The target was holo-[acyl-carrier-protein] synthase from Bacteria, and the binder was a 63-residue minibinder.

Target sequence: MVYGTGIDIVEIQRIAEVWQRRGQRFLDRVYTPYEQSRCLQGAPGVQLERLAAHFAAKEAVMKALGTGLRQGVRWRDIEIRHHPSGQPYVSLTGPTRELARSRGIGTIHVSLSHGRMYAVASAIALLDPEAAAGDAR

Starting binder sequence: MSASAERDLFLIDASGIPDKEFAKIFREYAKKYGFSREELEELADYFSDKPEVQKAIKELLNQ

Structure prediction before any mutation:
Amino acid sequence: MVYGTGIDIVEIQRIAEVWQRRGQRFLDRVYTPYEQSRCLQGAPGVQLERLAAHFAAKEAVMKALGTGLRQGVRWRDIEIRHHPSGQPYVSLTGPTRELARSRGIGTIHVSLSHGRMYAVASAIALLDPEAAAGDAR
Amino acid sequence: MSASAERDLFLIDASGIPDKEFAKIFREYAKKYGFSREELEELADYFSDKPEVQKAIKELLNQ
């Protein structure tokens, strides 16, 4: 059962401008060490595409977790990881993981894509079958 | 949501508007979305070069 969905689109150039303005502070605010190690490989243009796509993915996941939620969902709590196949998946940590658990959210699926100018991502948050089978009080 | 608010603030900051004007926008976002103490402390570090934002955060942390 679907708990929620989210989508985000961002201009790659806007990510380039934020990174140029804030440098490492931006990277450390938004991306985990794992994400930085993967995104910052290859030519600068490819790096920007990856950073933008991961930025959009985190925002899409935040939207899929719902609106009206207590403040405390952080960028670095939402880690976009990759299977050996290259398929992305979501790993939640910290307060954001606890929020998802409290809502009975299990797996969150993501898809990331980009063109020349934009990166886009979608997220689908699924109810944990075990949490969904339990009675709510 | 604070994440959506931070998305906007990052992009607005990158546009290069004056510190005083940005601090006004920052206060409006903090009022509308509510930033936690932890979030304000992290944003203080992120915007360490913006004296008017530091002033705004200090006031918010003292509430």

All structures and binding effects reported here were inferred by computation; none was measured.

## Variant 1: E39I

The change replaced the binder's E39, in helix 3, with isoleucine. The glutamate sat at the margin of the interface, only loosely near the target's Q71, G72 and V73.

Per the model, binding after E39I moved upward relative to the starting design, and the change was carried into the baseline. I39 lay loosely near the target's R29, G72, V73 and R74. Elsewhere, the binder's F10 gained contacts with V30 and F55, while E38 lost its salt bridge with R74. A nonpolar side chain probably suited the neighborhood of V73 better than a charged one, though the direct contacts remained slight.

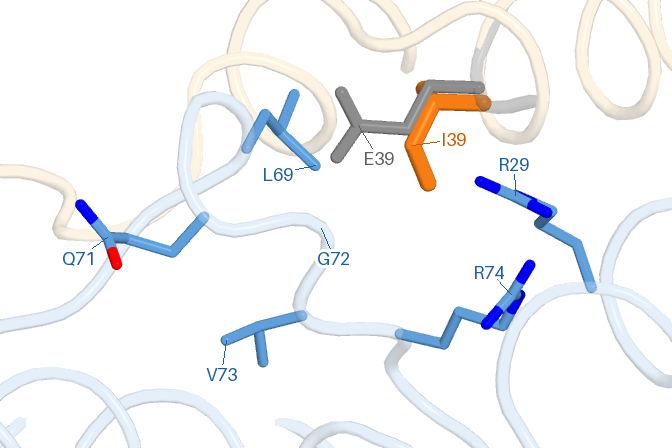
Close-up of E39I, with the old side chain in gray, the new one in orange and the target's R29, L69, Q71, G72, V73 and R74 in blue. Throughout, dashed lines are the polar contacts of just the one model drawn; the text goes by what most predictions agree on, which may be fewer bonds.

## Variant 2: F10M and F47Y

Two changes were made together. The binder's F10, in helix 1, was buried against the target's V18, F26, R29, V30, F55 and W75. Its F47, in helix 3, rested on R22.

With F10M and F47Y installed, the binder was predicted to be superior to the baseline, and both changes were kept. M10 still packed against V18, F26 and V30, but Y47 had only loose contact with R22. The backbone of Y46 gained a hydrogen bond to R22, and A3 lost its contact with M62. Methionine is nonpolar and flexible, so it plausibly still suited the greasy patch despite touching fewer residues. The two contributions were not separated.

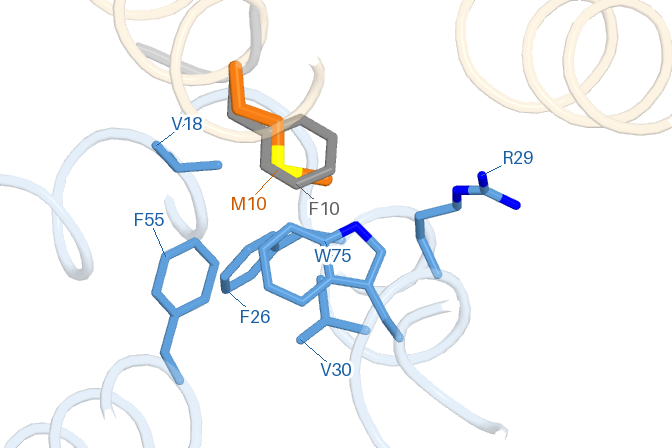
Close-up of F10M, with the target's V18, F26, R29, V30, F55 and W75.

## Variant 3: E38S

This change shortened the binder's E38, in helix 3, to serine. The glutamate was only loosely near the target's R74.

Once E38S was considered, predicted binding stayed about level with the baseline, which therefore kept E38. S38 formed a hydrogen bond to R74, and the backbone of S4 gained one to E59. A polar contact with the arginine may have compensated for the lost negative charge, which had been only weakly engaged.

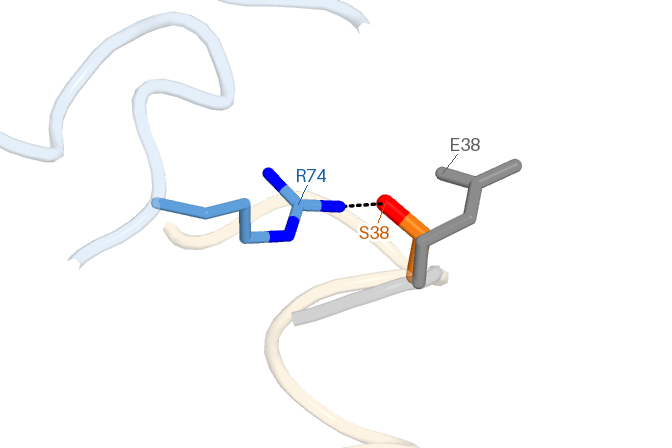
Close-up of E38S, with the target's R74.

## Variant 4: F26L

The binder's own F26, in helix 2, was changed to leucine. It had no steady contact with the target, so any effect would have to be indirect.

With F26L introduced, the model showed looser binding, and the change was dropped. L26 also made no steady target contact. Elsewhere, the binder's I39 settled against G72 and D49 against R25, while A3 lost its contact with K63. These mixed shifts do not explain the result.

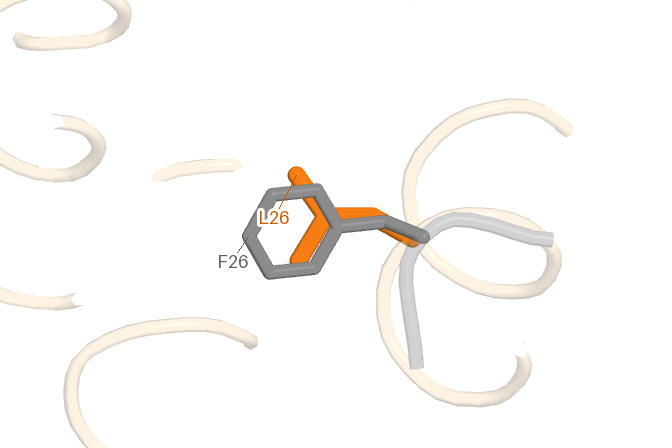
Close-up of F26L, where no target residue was close enough to be drawn.

## Variant 5: S2Q, E6P and L43Y

Three changes were combined. The binder's S2, in helix 1, had no steady target contact. E6, in the same helix, formed a salt bridge with the target's R29, a hydrogen bond to W75, and packing contacts with L69 and W75. L43, in helix 3, was loosely near R29.

Per the model, binding moved far downward relative to the baseline, and none of the changes was kept. P6 still touched L69 and W75 but lost both the salt bridge and the hydrogen bond. Y43 gained contact with R29, while Q2 gained nothing steady. The likeliest problem was proline, which carries no charge to pair with R29 and fits poorly within a helix, but the other two changes cannot be excluded.

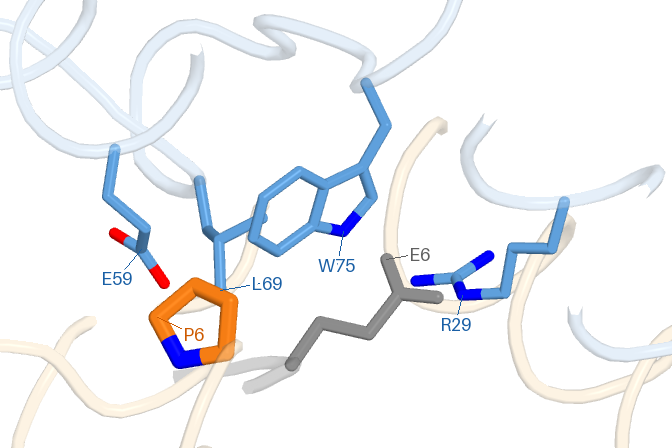
Close-up of E6P, with the target's R29, E59, L69 and W75.

## Variant 6: D45N

This change removed the negative charge from the binder's D45, in helix 3, while nearly preserving the side chain's size. The aspartate was loosely near the target's R25.

With D45N installed, the binder was predicted to be far inferior to the baseline, which stayed unchanged. The modelled binding position shifted, leaving N45 loosely near L69 and R70. L11 gained contact with V18, but A3 lost K63, R7 lost E59 and A14 lost E17. The loss of an acid facing an arginine-rich surface is a reasonable explanation, since little else about the side chain changed.

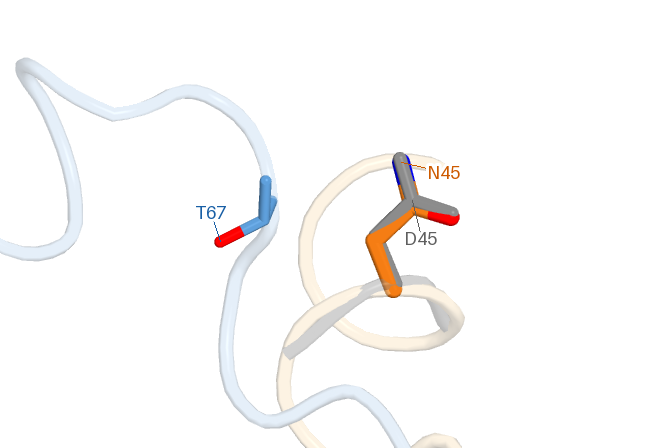
Close-up of D45N, with the old binder laid onto the new pose and the target's T67 drawn.

## Variant 7: S4Y, R7G and G16P

Again, three changes came together. The binder's S4, in helix 1, packed against the target's W75. R7, in the same helix, formed a salt bridge with D8, used its side chain to hydrogen-bond to the backbone of I9, and touched V10, F55, E59 and W75. G16, in a loop, was loosely near R21.

Once these changes were considered, binding was expected to decrease sharply relative to the baseline, and all three were discarded. The model did not settle on a reliable binding position, so no new contacts can be described. Glycine at position 7 would remove the charge and the reach of the arginine, a likely contributor, though its share was not isolated.

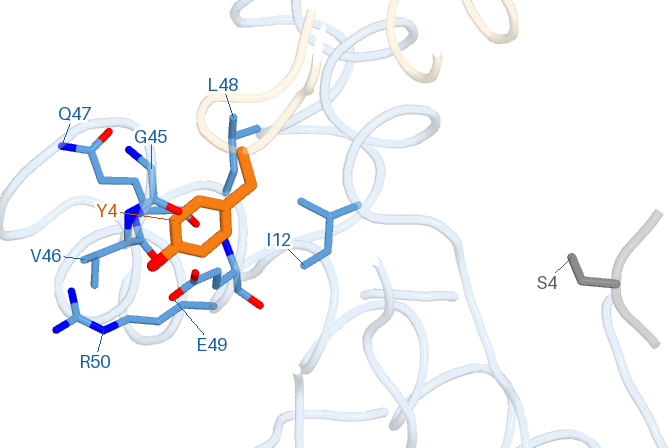
Close-up of S4Y, with the variant laid onto the earlier design's pose and the target's I12, G45, V46, Q47, L48, E49 and R50 drawn.

## Variant 8: F26L and K50R

F26L was tried again, now with K50R. The binder's F26 had no steady target contact, and K50, in a loop, lay near the target's R21 and R22, which carry the same positive charge.

With both changes introduced, the model showed steady binding, about equal to the baseline, and neither was adopted. L26 remained without steady contact, and R50 stayed near the same two arginines. The backbones of S4 and L11 gained hydrogen bonds to E59 and R14, respectively, and I39 reached L69. F26L alone had been predicted to be worse, so K50R may have offset some of that cost, although it left the unfavorable charge in place.

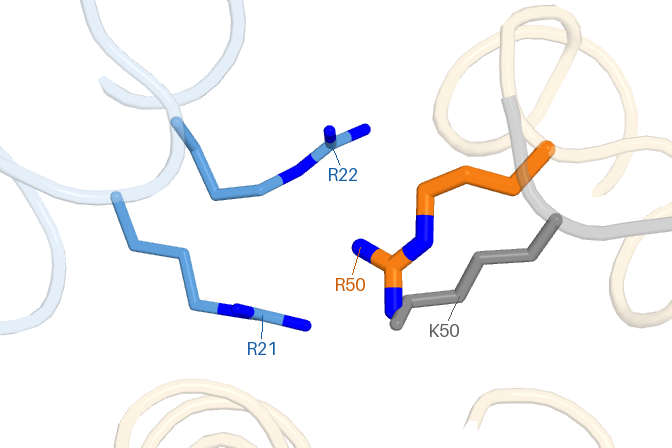
Close-up of K50R, with the target's R21 and R22.

## Variant 9: D13E

The change lengthened the binder's D13, in helix 1, while keeping its negative charge. D13 formed a salt bridge with the target's R21, and its backbone hydrogen-bonded to the same residue.

Per the model, binding after D13E moved neither up nor down appreciably, and the baseline kept aspartate. E13 retained both interactions and added packing against R21. M10 exchanged contact with V18 for contact with R29, and R7 lost V10. The preserved charge probably accounts for the similar outcome.

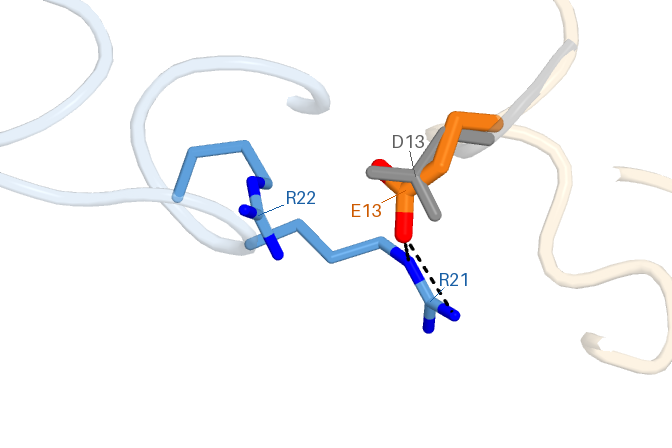
Close-up of D13E, with the target's R21 and R22.

## Variant 10: S2W

The binder's S2, near the start of helix 1, was replaced by tryptophan. The serine had no steady target contact.

With S2W installed, the binder was predicted to be inferior to the baseline, and the change was not kept. W2 did gain contacts with the target's T67 and G68, and I39 reached L69, while A3 lost K63. More contact did not mean better predicted binding here; so bulky a side chain may have fitted poorly beside this loop.

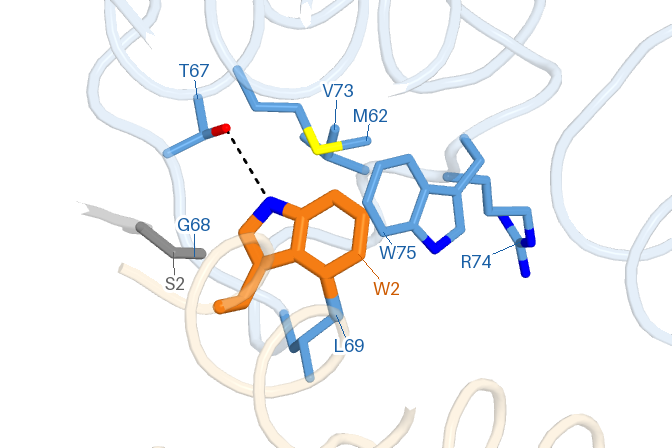
Close-up of S2W, with the old binder laid onto the new pose and the target's M62, T67, G68, L69, V73, R74 and W75 drawn.

## Variant 11: L11Y, S15L and K50R

This variant combined three changes. The binder's L11, in helix 1, packed against the target's R14. S15, in the same helix, had no steady target contact, and K50 lay near the like-charged R21 and R22.

Once the three changes were considered, binding was expected to increase relative to the baseline, and all were carried forward. Y11 touched both R14 and V18; L15 still made no steady contact, and R50 remained near R21 and R22. A3 traded K63 for M62, D49 gained R25, and R7 lost V10 and E59. The aromatic ring of tyrosine can pack against both an arginine and a valine, a plausible source of benefit, but the changes were not tested apart.

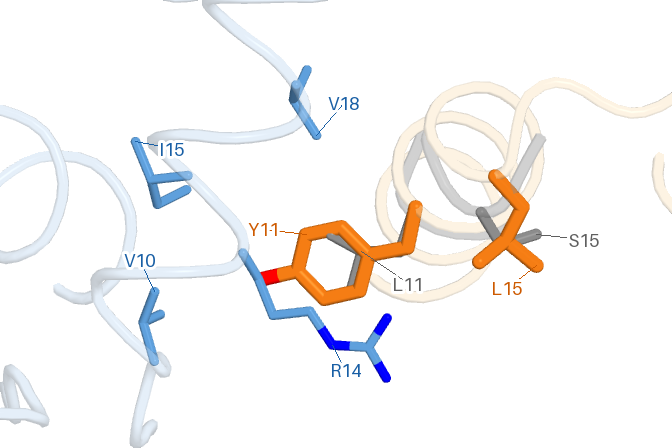
Close-up of L11Y and S15L, with the target's V10, R14, I15 and V18.

## Variant 12: E6R, I39L and R50K

Three positions changed together. The binder's E6 formed a salt bridge with the target's R29, hydrogen-bonded to W75, and packed against L69 and W75. I39 packed against L69, and R50 lay near R21 and R22.

With these changes introduced, the model showed much looser binding, and the baseline was retained. The side chain of R6 hydrogen-bonded to the backbone of V73 and kept contact with W75, but the salt bridge to R29 was gone. L39 had no steady target contact, and K50 stayed near R21. D13 and D45 gained salt bridges with R22 and R29, respectively, without rescuing the prediction. Reversing the charge at position 6 beside R29 was probably harmful, though the combination does not prove it.

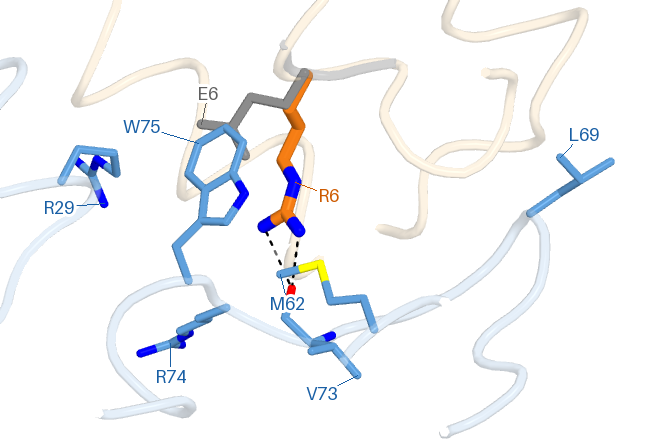
Close-up of E6R, with the target's R29, M62, L69, V73, R74 and W75.

## Variant 13: S2T, I39H and Y46Q

In the baseline, the side chain of the binder's S2 hydrogen-bonded to the backbone of the target's G68, and S2 also touched L69. I39 packed against L69. Y46, in helix 3, lay against R22, R25, F26 and R29, with its backbone hydrogen-bonded to R22. All three were changed.

Per the model, binding moved far downward relative to the baseline, and no change was kept. No trustworthy binding position emerged, so the new contacts are unknown. Glutamine lacks the aromatic ring that tyrosine offered to the arginines and F26, a likely but unisolated cause.

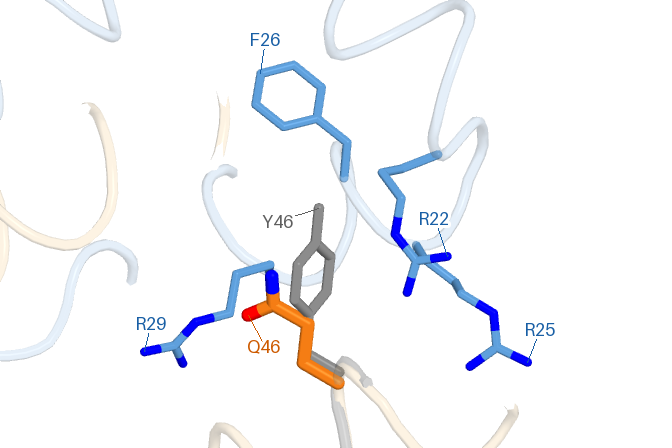
Close-up of Y46Q, with the variant laid onto the earlier design's pose and the target's R22, R25, F26 and R29 drawn.

## Variant 14: Y11L and Y47F

This variant returned two positions to their starting residues. The binder's Y11 packed against the target's R14 and V18, and Y47 was loosely near R22.

With Y11L and Y47F installed, the binder was predicted to be inferior to the baseline, which kept both tyrosines. L11 held R14 through packing and a backbone hydrogen bond but lost V18; F47 remained loosely near R22. R7 gained E59 and W75, and M10 exchanged V18 for V30. D13 lost its backbone hydrogen bond to R21 and its packing there. The lost tyrosine contact with V18 may have mattered, but the pair was not separated.

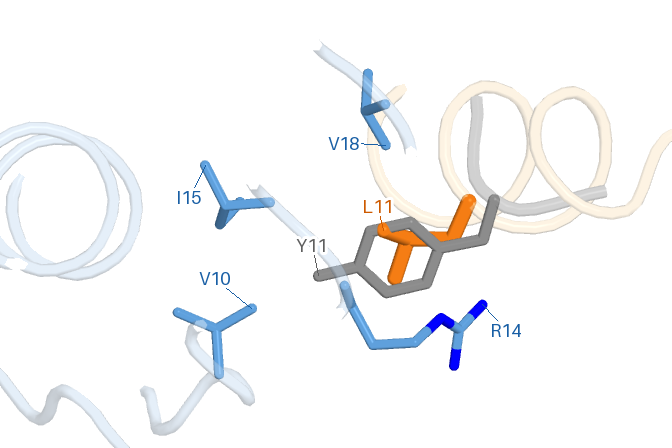
Close-up of Y11L, with the target's V10, R14, I15 and V18.

## Variant 15: E38Q, Y47L and R50W

The binder's E38 was loosely near the target's R74, Y47 was loosely near R22, and R50 lay by R21 and R22. All three were changed.

Once these changes were considered, binding was expected to decrease greatly relative to the baseline, which did not change. The binder adopted a different modelled position: Q38 came near R70, L47 had no steady contact, and W50 packed against R22. With the whole arrangement altered, the contacts do not identify which change was responsible.

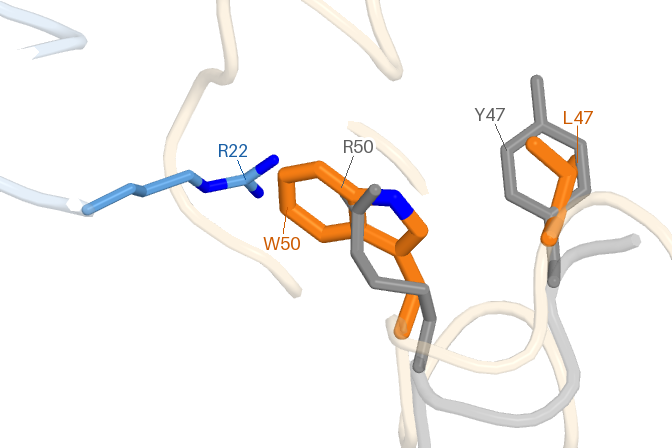
Close-up of R50W and Y47L, with the old binder laid onto the new pose and the target's R22 drawn.

## Variant 16: A3G, Y47P and R50Q

The binder's A3, in helix 1, packed against the target's M62. Y47, in helix 3, was loosely near R22, and R50 was close to R21 and R22. Each was replaced.

With the three changes introduced, the model showed far looser binding, and all were rejected. The predicted binding position was unreliable, leaving no contacts to interpret. Proline at position 47 may have disturbed helix 3, but its effect was not isolated.

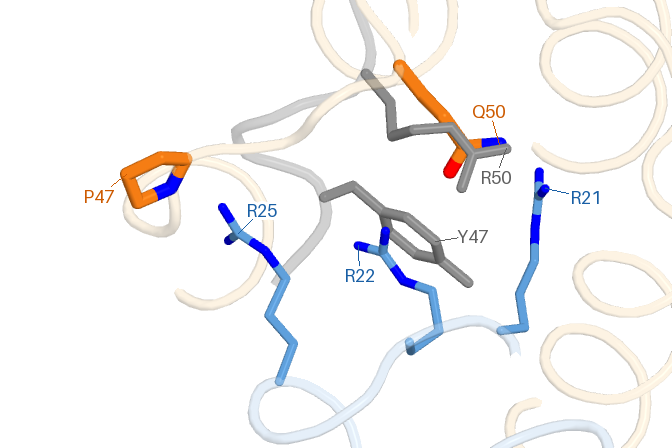
Close-up of R50Q and Y47P, with the variant laid onto the earlier design's pose and the target's R21, R22 and R25 drawn.

## Variant 17: K32Q

The binder's K32, in helix 2, had no steady target contact. The change to glutamine removed its positive charge.

Per the model, binding after K32Q stayed about where the baseline had been, and lysine was retained. Q32 also made no steady contact, consistent with a position that takes little direct part in binding.

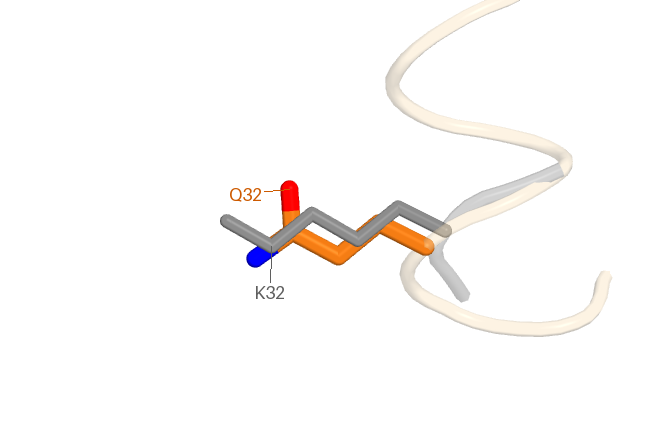
Close-up of K32Q, where no target residue was close enough to be drawn.

## Variant 18: S36T

The binder's S36, in the loop before helix 3, was loosely near the target's L69 and G72. Threonine kept the hydroxyl group and added a little bulk.

With S36T installed, the binder was predicted to be far inferior to the baseline, and the change was dropped. The model gave no dependable binding position. The earlier loose contacts do not explain so large an effect from so small a change.

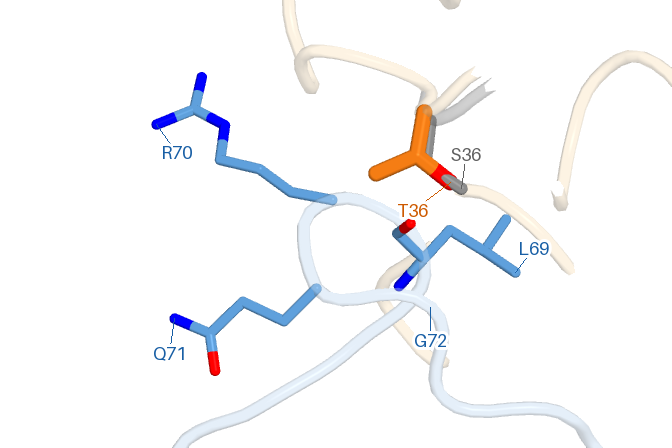
Close-up of S36T, with the variant laid onto the earlier design's pose and the target's L69, R70, Q71 and G72 drawn.

## Variant 19: D13Q, K32P and Y47L

The binder's D13 formed a salt bridge with the target's R21, packed against it, and hydrogen-bonded to it through its backbone. K32 had no steady target contact, and Y47 was loosely near R22. All three were changed.

Once the changes were considered, binding was expected to fall far below the baseline, and none was adopted. The modelled binding position was different: Q13 packed against F55, E59 and W75 and hydrogen-bonded to E59, P32 touched nothing steadily, and L47 lay near I7. Loss of the acid facing R21 may have contributed, as may proline within helix 2.

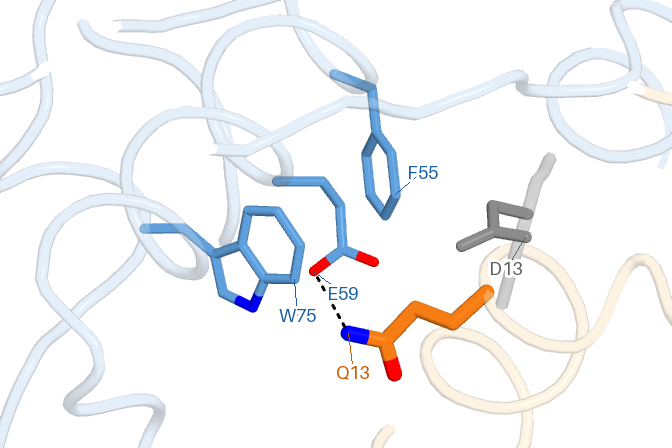
Close-up of D13Q, with the old binder laid onto the new pose and the target's F55, E59 and W75 drawn.

## Best design

The best design was the baseline set by variant 11. It carried E39I, F10M, F47Y, L11Y, S15L and K50R, and was predicted to bind far better than the starting design.

Best binder sequence: MSASAERDLMYIDALGIPDKEFAKIFREYAKKYGFSREILEELADYYSDRPEVQKAIKELLNQ

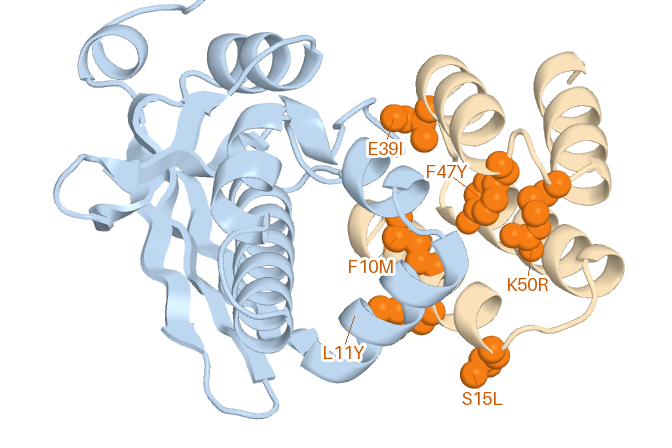
The whole final complex, with the target in pale blue, the binder in pale orange and the side chains that differ from the start shown as orange spheres.

## What this target wants from a binder

The predictions favored negative charge opposite the target's arginines. In the best design, E6 paired with R29, D13 with R21, E42 with R29 and R74, and D49 with R22 and R25. D45N, tested alone, was predicted to be much worse, whereas D13E, which kept the charge, was about neutral. Position 38 was more tolerant, since serine performed about as well as glutamate. Where the target is acidic, the need reversed: the binder's R7 paired with D8 and E59.

Between these charges, the predictions favored nonpolar and aromatic side chains. M10 covered V18 and F26, Y11 covered R14 and V18, I39 met L69, and Y46 lay across R22, R25, F26 and R29. Support for M10 and Y11 came from combined changes, so their individual value remains uncertain.

Small residues suited some edges. A3 and A14 fitted against M62 and V18, respectively, and S2 was preferred to tryptophan. S36 appeared sensitive even to threonine, for reasons the contacts did not reveal.

The predictions advised against losing the acid at position 45, adding bulk at position 2 and, more tentatively, placing positive charge at position 6 or proline within the helices. Position 50 remained unresolved: both lysine and arginine sat near like-charged R21 and R22, and no acidic residue was tried there.